# Fitting a minibinder to a DUF5069 protein

The starting design is a 66-residue minibinder that lays two helices and a tail against a DUF5069 domain-containing protein from Methylacidiphilum. Every structure and binding verdict here comes from computation rather than experiment.

Target sequence: MAYDPYDLTQHPPRSPRVKLGGFVLLPRAIDKGRAFLAGKVGEYKFNCPMDQRLFSFIGIGEKQFLDILSRSRSDREVLEEILKLSSLPAWQIENWSQFQQNSGPTDLESQKFFMETLQKMAPHRRDISSWFDLLDLDDYASFGGQP

Starting binder: MSRYLSEEEEEEEEREYEEERAELIPYFQEEEGMSAEQVEYYIYNWDRNNEIRRLNGYSDSDFFPF

Predicted starting complex, target first:
Amino acid sequence: MAYDPYDLTQHPPRSPRVKLGGFVLLPRAIDKGRAFLAGKVGEYKFNCPMDQRLFSFIGIGEKQFLDILSRSRSDREVLEEILKLSSLPAWQIENWSQFQQNSGPTDLESQKFFMETLQKMAPHRRDISSWFDLLDLDDYASFGGQP
Amino acid sequence: MSRYLSEEEEEEEEREYEEERAELIPYFQEEEGMSAEQVEYYIYNWDRNNEIRRLNGYSDSDFFPF
């Protein structure tokens, strides 16, 4: 039985921490976008705010990203198309990726959401501070994990 | 997303942050029944996140990650 990497009803997308071409979030967005096109996105949302951070940094929209996915079979091909559209140097991609990995809630509403979510999911954890931490935890819990 | 802030704008942002922080603490102590240790953990993280944002000039507030 073949494993379907883009069936998000059966497993999470790749972690937001996985990189492609130095971009965090990009492999995750590919998984969600392909699942969306195949009707297998499950409870995940393509073009969530985290996806929008990536698209804004690259300088594209969600429709343009989906168009790239529809014309590409591999991560490499997706990356090649993205690099044609941007003039971002490697150091800028790396700096952006490090910032995204470490960013967490900074306003009252997002902080309340973060705290309420973590209290429900894993109230005694003291090592969950960034959005990527919360996403990894949620992915784990969504498919039977015990955080 | 990178923008320069005047001294006046920085002072106003800091004041707004302190006002939000002052609202957050009693909300979670009174409404969620959190211990002082739990509140301290969350406040430390919020302070850290804001420092990272200020140093990099980005703002990603108001968005859920999912």
């Amino acid at each position: 039985m073949a494993y379907d990497p883009y069936d998000l009803t059966q497993h999470p997308p790749r972690s937001p921490r996985v990189k492609l071409g130095g971009f965090v979030l990009l492999p995750r967005a590919i998984d969600k976008g392909r699942a969306f096109l195949a009707g297998k996105v499950g409870e995940y949302k393509f073009n969530c705010p985290m996806d929008q951070r990536l698209f804004s940094f690259i300088g594209i929209g969600e429709k343009q990203f989906l168009d790239i996915l529809s014309r590409s079979r591999s991560d490499r091909e997706v990356l090649e198309e993205i690099l044609k559209l941007s003039s971002l140097p490697a150091w800028q991609i790396e700096n952006w990726s490090q910032f995204q990995q470490n960013s967490g809630p900074t306003d009252l509403e997002s902080q309340k959401f973060f705290m309420e979510t973590l209290q429900k999911m894993a109230p005694h954890r003291r090592d969950i501070s960034s959005w990527f931490d919360l996403l990894d935890l949620d992915d784990y819990a969504s498919f039977g994990g015990q955080p | 997303m990178s923008r320069y802030l005047s001294e006046e704008e920085e002072e106003e942002e800091e004041r707004e942050y302190e006002e939000e922080r002052a609202e957050l603490i009693p909300y979670f102590q009174e409404e969620e029944g959190m211990s002082a240790e739990q509140v301290e953990y969350y406040i430390y993280n919020w302070d850290r996140n804001n420092e990272i944002r200020r140093l990099n000039g980005y703002s990603d507030s108001d968005f859920f990650p999912f």

Residues numbered above 66 belong to the target, and lower numbers belong to the binder unless marked otherwise. The binder's first helix follows a target helix past L108, Q111, K112 and M115. Its second helix stretches from R126 past S129 and T106 to F99, and its tail ends against F113, W131 and L135. Each mutant is built from and compared with the reference, the best design so far.

## The helices and their polar borders

What happens when Q38→D in the second helix is combined with S61→G in the tail?

The pair is predicted to be beneficial and becomes the reference. Q38 only grazes the target, whereas the negatively charged D38 forms a salt bridge with R126. G61 gives up serine's hydrogen bond to D107. The new charge pair is a plausible source of the gain, although neither mutation is tested alone.

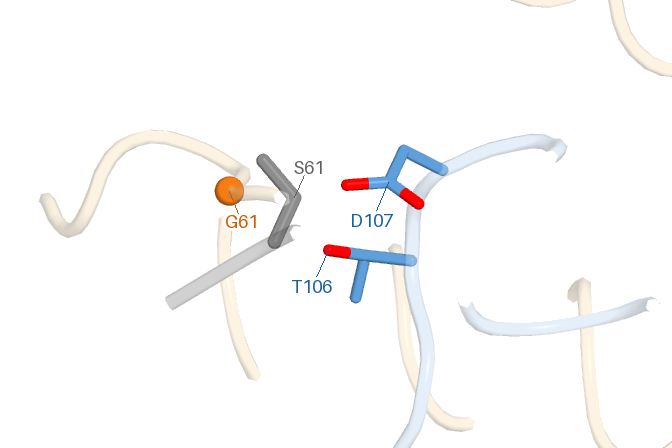
S61→G beside target T106 and D107, with the old side chain in gray, the new residue in orange and target residues in blue. In every panel, a dashed line is a polar contact in that particular model; the text counts only contacts that most of the models share.

How does the binder respond to exchanging aromatic rings, with Y27→F and Y41→W?

The predicted effect is neutral, so the reference stays. F27 still lies against K112 and M115 but lacks the hydroxyl that bonds to E116. W41 keeps contact with R126 and loses the hydrogen bond to the I128 backbone. Ring contact may matter more than hydrogen bonding at these positions.

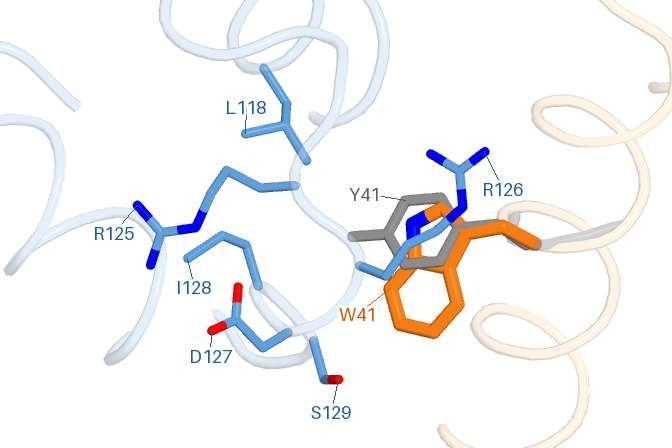
Y41→W near target L118, R126 and I128.

What follows from N45→V and R53→E, both in the second helix?

This mutant is also predicted to be neutral and is set aside. Valine trades asparagine's hydrogen bond to the I128 backbone for nonpolar contact with F114. E53 stays against T106 and adds a hydrogen bond to it. Nearby, R48 gains a bond to the target backbone while N49 loses one, so gains and losses may cancel.

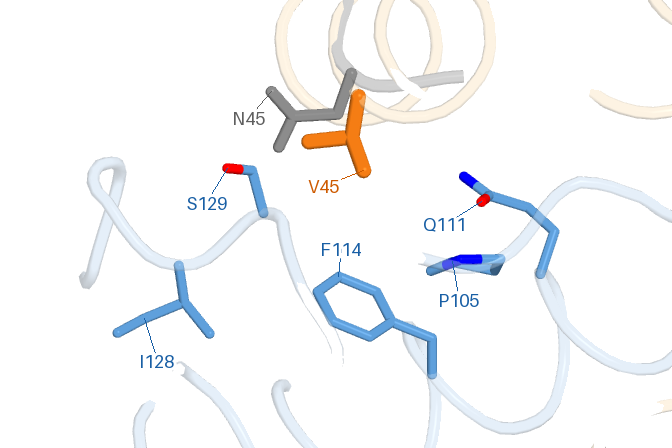
N45→V beside target F114, I128 and S129.

What is the effect of a smaller side chain on each helix, through L24→A and Y42→L?

Together they are predicted to be deleterious. L24 rests against L108 and Q111, while alanine scarcely reaches L108. L42 touches Q111 and M115 but lacks tyrosine's contacts with F114 and L118 and its hydrogen bond to Q119. Thinner coverage of the target helix could explain the decline, though this pair cannot show which mutation matters.

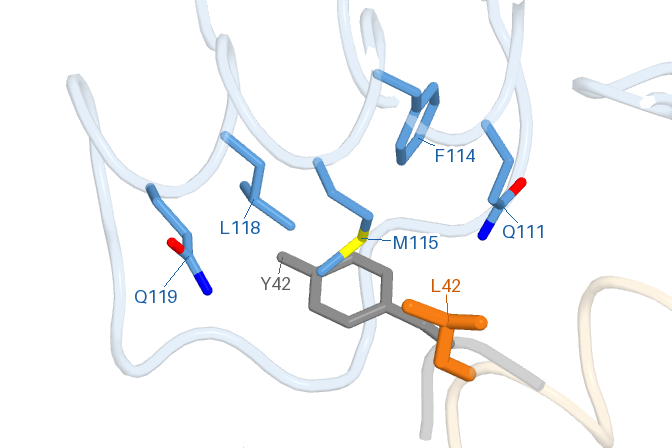
Y42→L facing target Q111, F114, M115, L118 and Q119.

Suppose the second helix gains one arginine and loses another, through Y41→R and R53→V: how does it fare?

The prediction is deleterious. R41 loses tyrosine's bond to the I128 backbone and brings a positive charge close to R126. V53 touches F99 in place of T106. Repulsion from R126 is a reasonable suspect, since uncharged tryptophan at 41 loses the same bond in a neutral mutant.

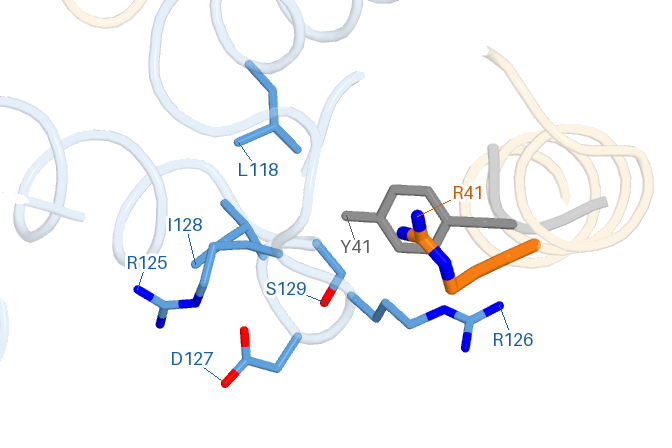
Y41→R next to target R125, R126 and I128.

Does trimming the first helix with E23→D and F28→L change anything?

Very little changes, and the mutant is predicted to be neutral. The shorter D23 nearly lets go of L108. L28 loses the ring's contact with Q111 but still meets M115, a flexible nonpolar partner that can suit either side chain.

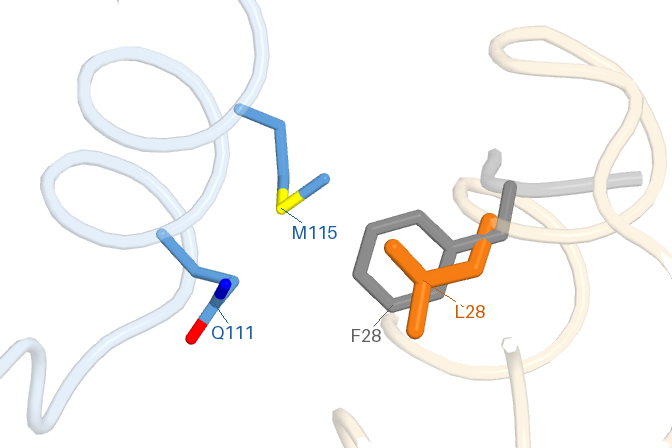
F28→L beside target Q111 and M115.

How do E20→Q in the first helix and R53→H in the second compare with the reference?

They are predicted to be neutral. Glutamine is about the size of glutamate and rests on L108 as before, which suggests that this contact needs no charge. H53 keeps T106 and also reaches F99 and S103, without an evident reward for the added contact.

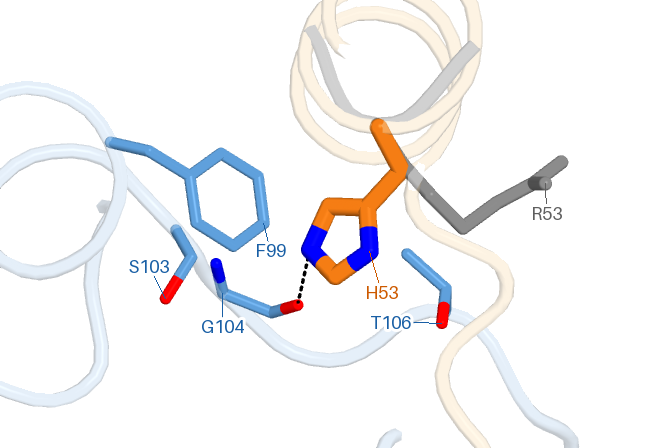
R53→H among target F99, S103 and T106.

What comes of pairing L24→Y with R48→Q?

The combination is predicted to be deleterious. Y24 touches L108 and Q111 as leucine does, but E20 and E23 lose L108, and Y27 loses its bond to E116. The bulkier ring may displace the first helix. R48 only brushes N102 and S129, and Q48 makes no lasting contact, so that mutation could also contribute.

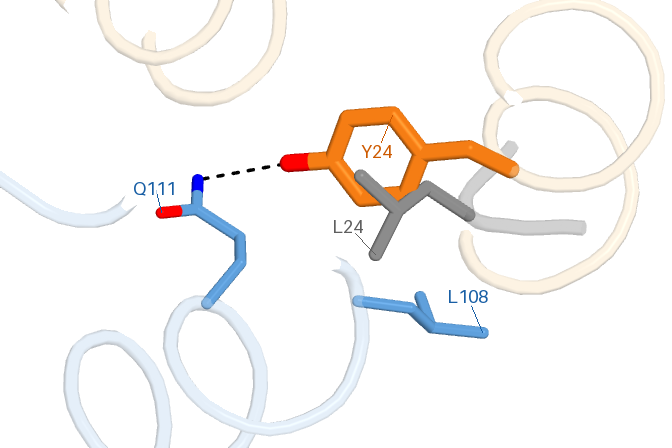
L24→Y against target L108 and Q111.

## The second helix and the tail

Where do Y27→F and the tail mutation F64→L leave the design?

Their predicted effect is neutral. F27 again keeps K112 and M115 without the bond to E116. L64 retains F113 while giving up E109 and S110, and R48 gains a bond to the N102 backbone. An aromatic ring at 64 appears dispensable.

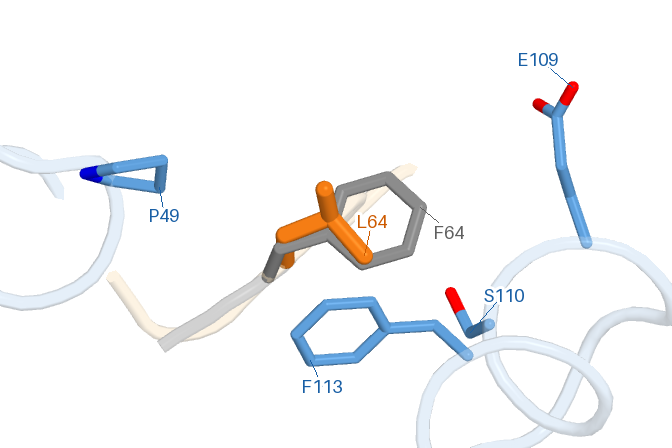
F64→L near target E109, S110 and F113.

What do Y42→W and N49→P do to the second helix's interface?

They are predicted to be strongly deleterious, and the mutant cannot be placed reliably on the target. In the reference, Y42 fits against F114, M115 and L118, while N49 hydrogen-bonds to the backbone of P105 and S129. Proline cannot donate those bonds and tends to break helices, and tryptophan may crowd its site. Without a trustworthy structure, both explanations remain inferences.

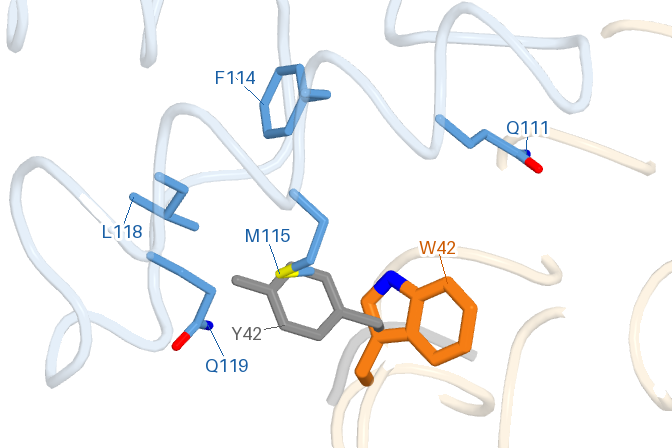
Y42→W with target F114, M115, L118 and Q119.

How does the design fare with W46→F in the second helix and F64→N in the tail?

This pair is predicted to be strongly beneficial, and both mutations enter the reference. F46 touches the same T106, D107 and Q111 as tryptophan, while N64 keeps F113 and releases E109 and S110. Elsewhere, E20 reaches D107, and R48 and I52 engage N102. Smaller side chains may let the binder settle better, but the contacts do not explain so large a gain or assign it to either mutation.

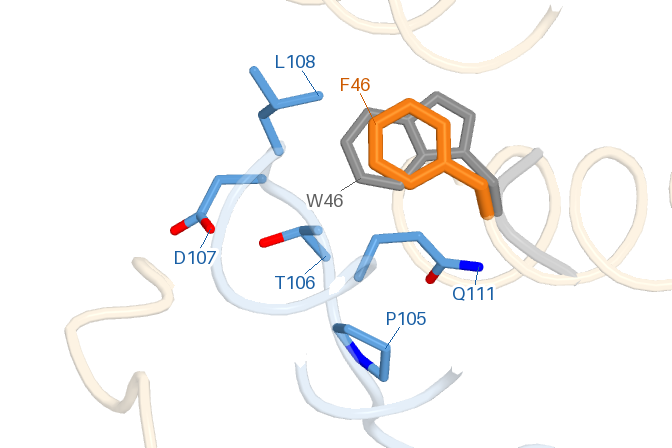
W46→F beside target T106, D107 and Q111.

What results from N56→K, late in the second helix, together with P65→G in the tail?

The result is predicted to be strongly deleterious. K56 still lies against F99, now carrying a positive charge. P65 rests on W131 and L135, whereas glycine merely skims target P49, and the neighboring N64 loses F113. Either a looser tail or a poorly accommodated lysine could be responsible.

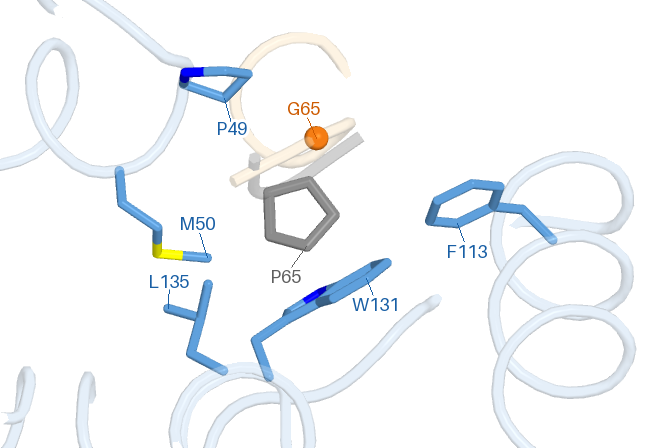
P65→G near target P49, W131 and L135.

And if N56→K is paired with F66→I instead?

Again the prediction is strongly deleterious, this time with no dependable bound arrangement. The reference's F66 lies against F113, L134, L135 and D138, and a branched isoleucine might fit there differently. Suspicion falls on N56→K because both mutants share it, though the contacts reveal no mechanism.

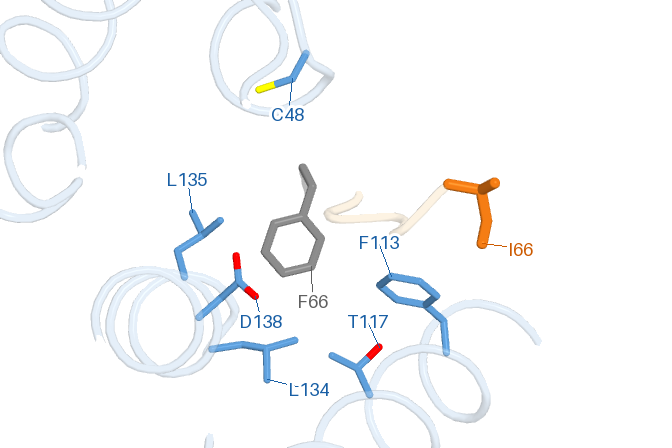
F66→I, laid onto the reference's pose, with target F113, L134, L135 and D138.

What about M34→L in the loop between the helices, along with F63→D in the tail?

These mutations are predicted to be beneficial and are carried forward as the new reference. L34 preserves methionine's contacts with M115 and Q119. F63 hardly engages S110 and W131, while D63 settles against target P49. E20 also gains a bond to the L108 backbone. Replacing an underused hydrophobic ring with a polar group may help, but its share cannot be separated from that of L34.

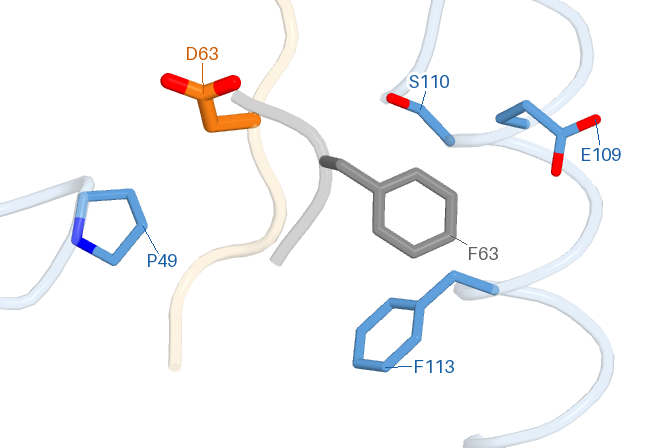
F63→D near target P49, S110 and F113.

What happens when P65→G and F66→I are made together at the tip of the tail?

The pair is predicted to be neutral and is not kept. Glycine largely withdraws from target M50, W131 and L135, but I66 touches F113, W131, L134 and L135, perhaps covering for it. This strengthens the case against N56→K, with the caution that the reference has changed and the tail mutations may compensate for each other.

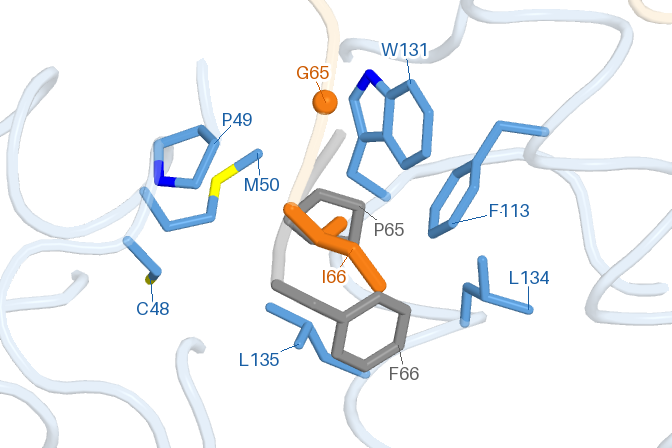
P65→G and F66→I among target M50, F113, W131 and L135.

## The helices around target L108 and M115

How does a leucine in each helix, from F28→L and N45→L, affect the interface?

The predicted effect is deleterious. L28 now only just reaches M115, and L45 stays beside S129 without asparagine's hydrogen bonds to its side chain and backbone. Y41 also loses L118, and Y42 loses F114. Since F28→L and a nonpolar valine at 45 each occur in neutral mutants, the cost may reflect leucine's shape at 45, the combination or the changed reference.

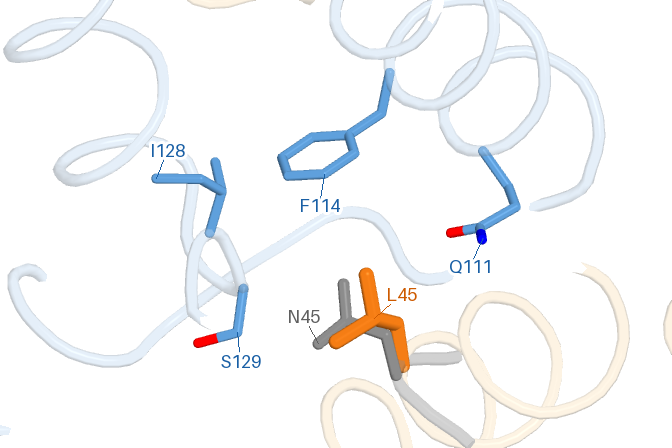
N45→L beside target F114, I128 and S129.

What does shortening two first-helix side chains with E20→D and L24→V do?

It is predicted to be deleterious. D20 keeps D107 but loses L108, including the bond to its backbone, and V24 keeps L108 but loses Q111. Alanine, tyrosine and valine at 24 all appear in deleterious mutants, suggesting that leucine's size and shape suit this spot, although each comes with a second mutation.

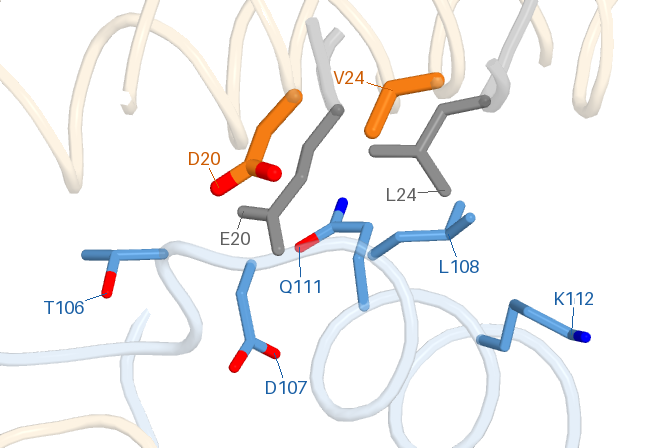
E20→D and L24→V facing target D107, L108 and Q111.

How does E20→D behave alongside Y42→L?

This combination is predicted to be neutral, leaving the reference in place. D20 holds the bond to the L108 backbone despite sitting near the like-charged D107. L42 keeps Q111 and M115 while losing F114, L118 and Q119. Each mutation also occurs in a deleterious mutant that replaces L24, which points toward position 24 as the sensitive one. Yet L24 loses its own target contacts here, so contacts alone do not settle the matter.

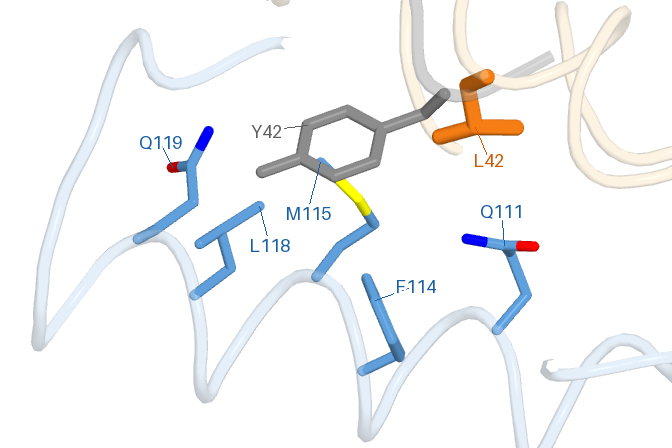
Y42→L with target Q111, F114, M115, L118 and Q119.

## The whole interface

The best design carries M34→L, Q38→D, W46→F, S61→G, F63→D and F64→N. Relative to the start, the set is predicted to be strongly beneficial, and its interface is modelled with confidence.

Final binder: MSRYLSEEEEEEEEREYEEERAELIPYFQEEEGLSAEDVEYYIYNFDRNNEIRRLNGYSDGDDNPF

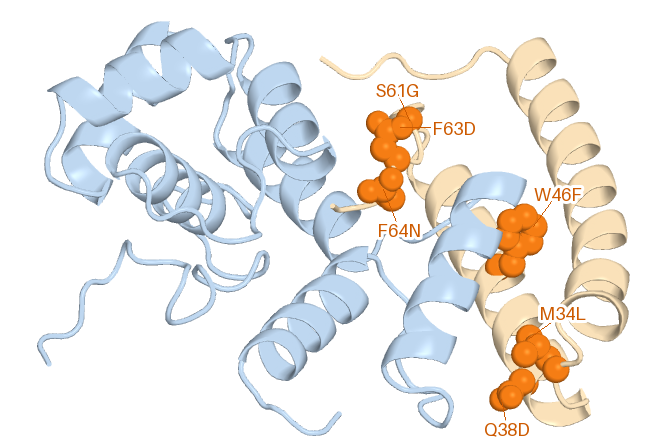
The final complex, with the target in pale blue, the binder in pale orange and side chains that differ from the start as orange spheres.

Along the target helix from L108 to Q119, the predictions favor nonpolar side chains of fitting size, especially leucine at 24. Position 27 accepts tyrosine or phenylalanine, and Y42 makes broad contact, although leucine can be tolerated there. Near R126, they favor an acid at 38 and an uncharged aromatic at 41. Asparagines at 45 and 49 supply hydrogen bonds to the target's loops, while position 53 accepts varied polar residues.

The largest predicted gain comes from phenylalanine at 46 together with asparagine at 64. The favored tail has small or polar residues at 61, 63 and 64, followed by a hydrophobic tip for F113, W131 and L135. With the caveat that every mutation is tested in a pair, the predictions argue against resizing L24, placing a positive charge at 41 or 56, putting leucine at both 28 and 45, and combining tryptophan at 42 with proline at 49.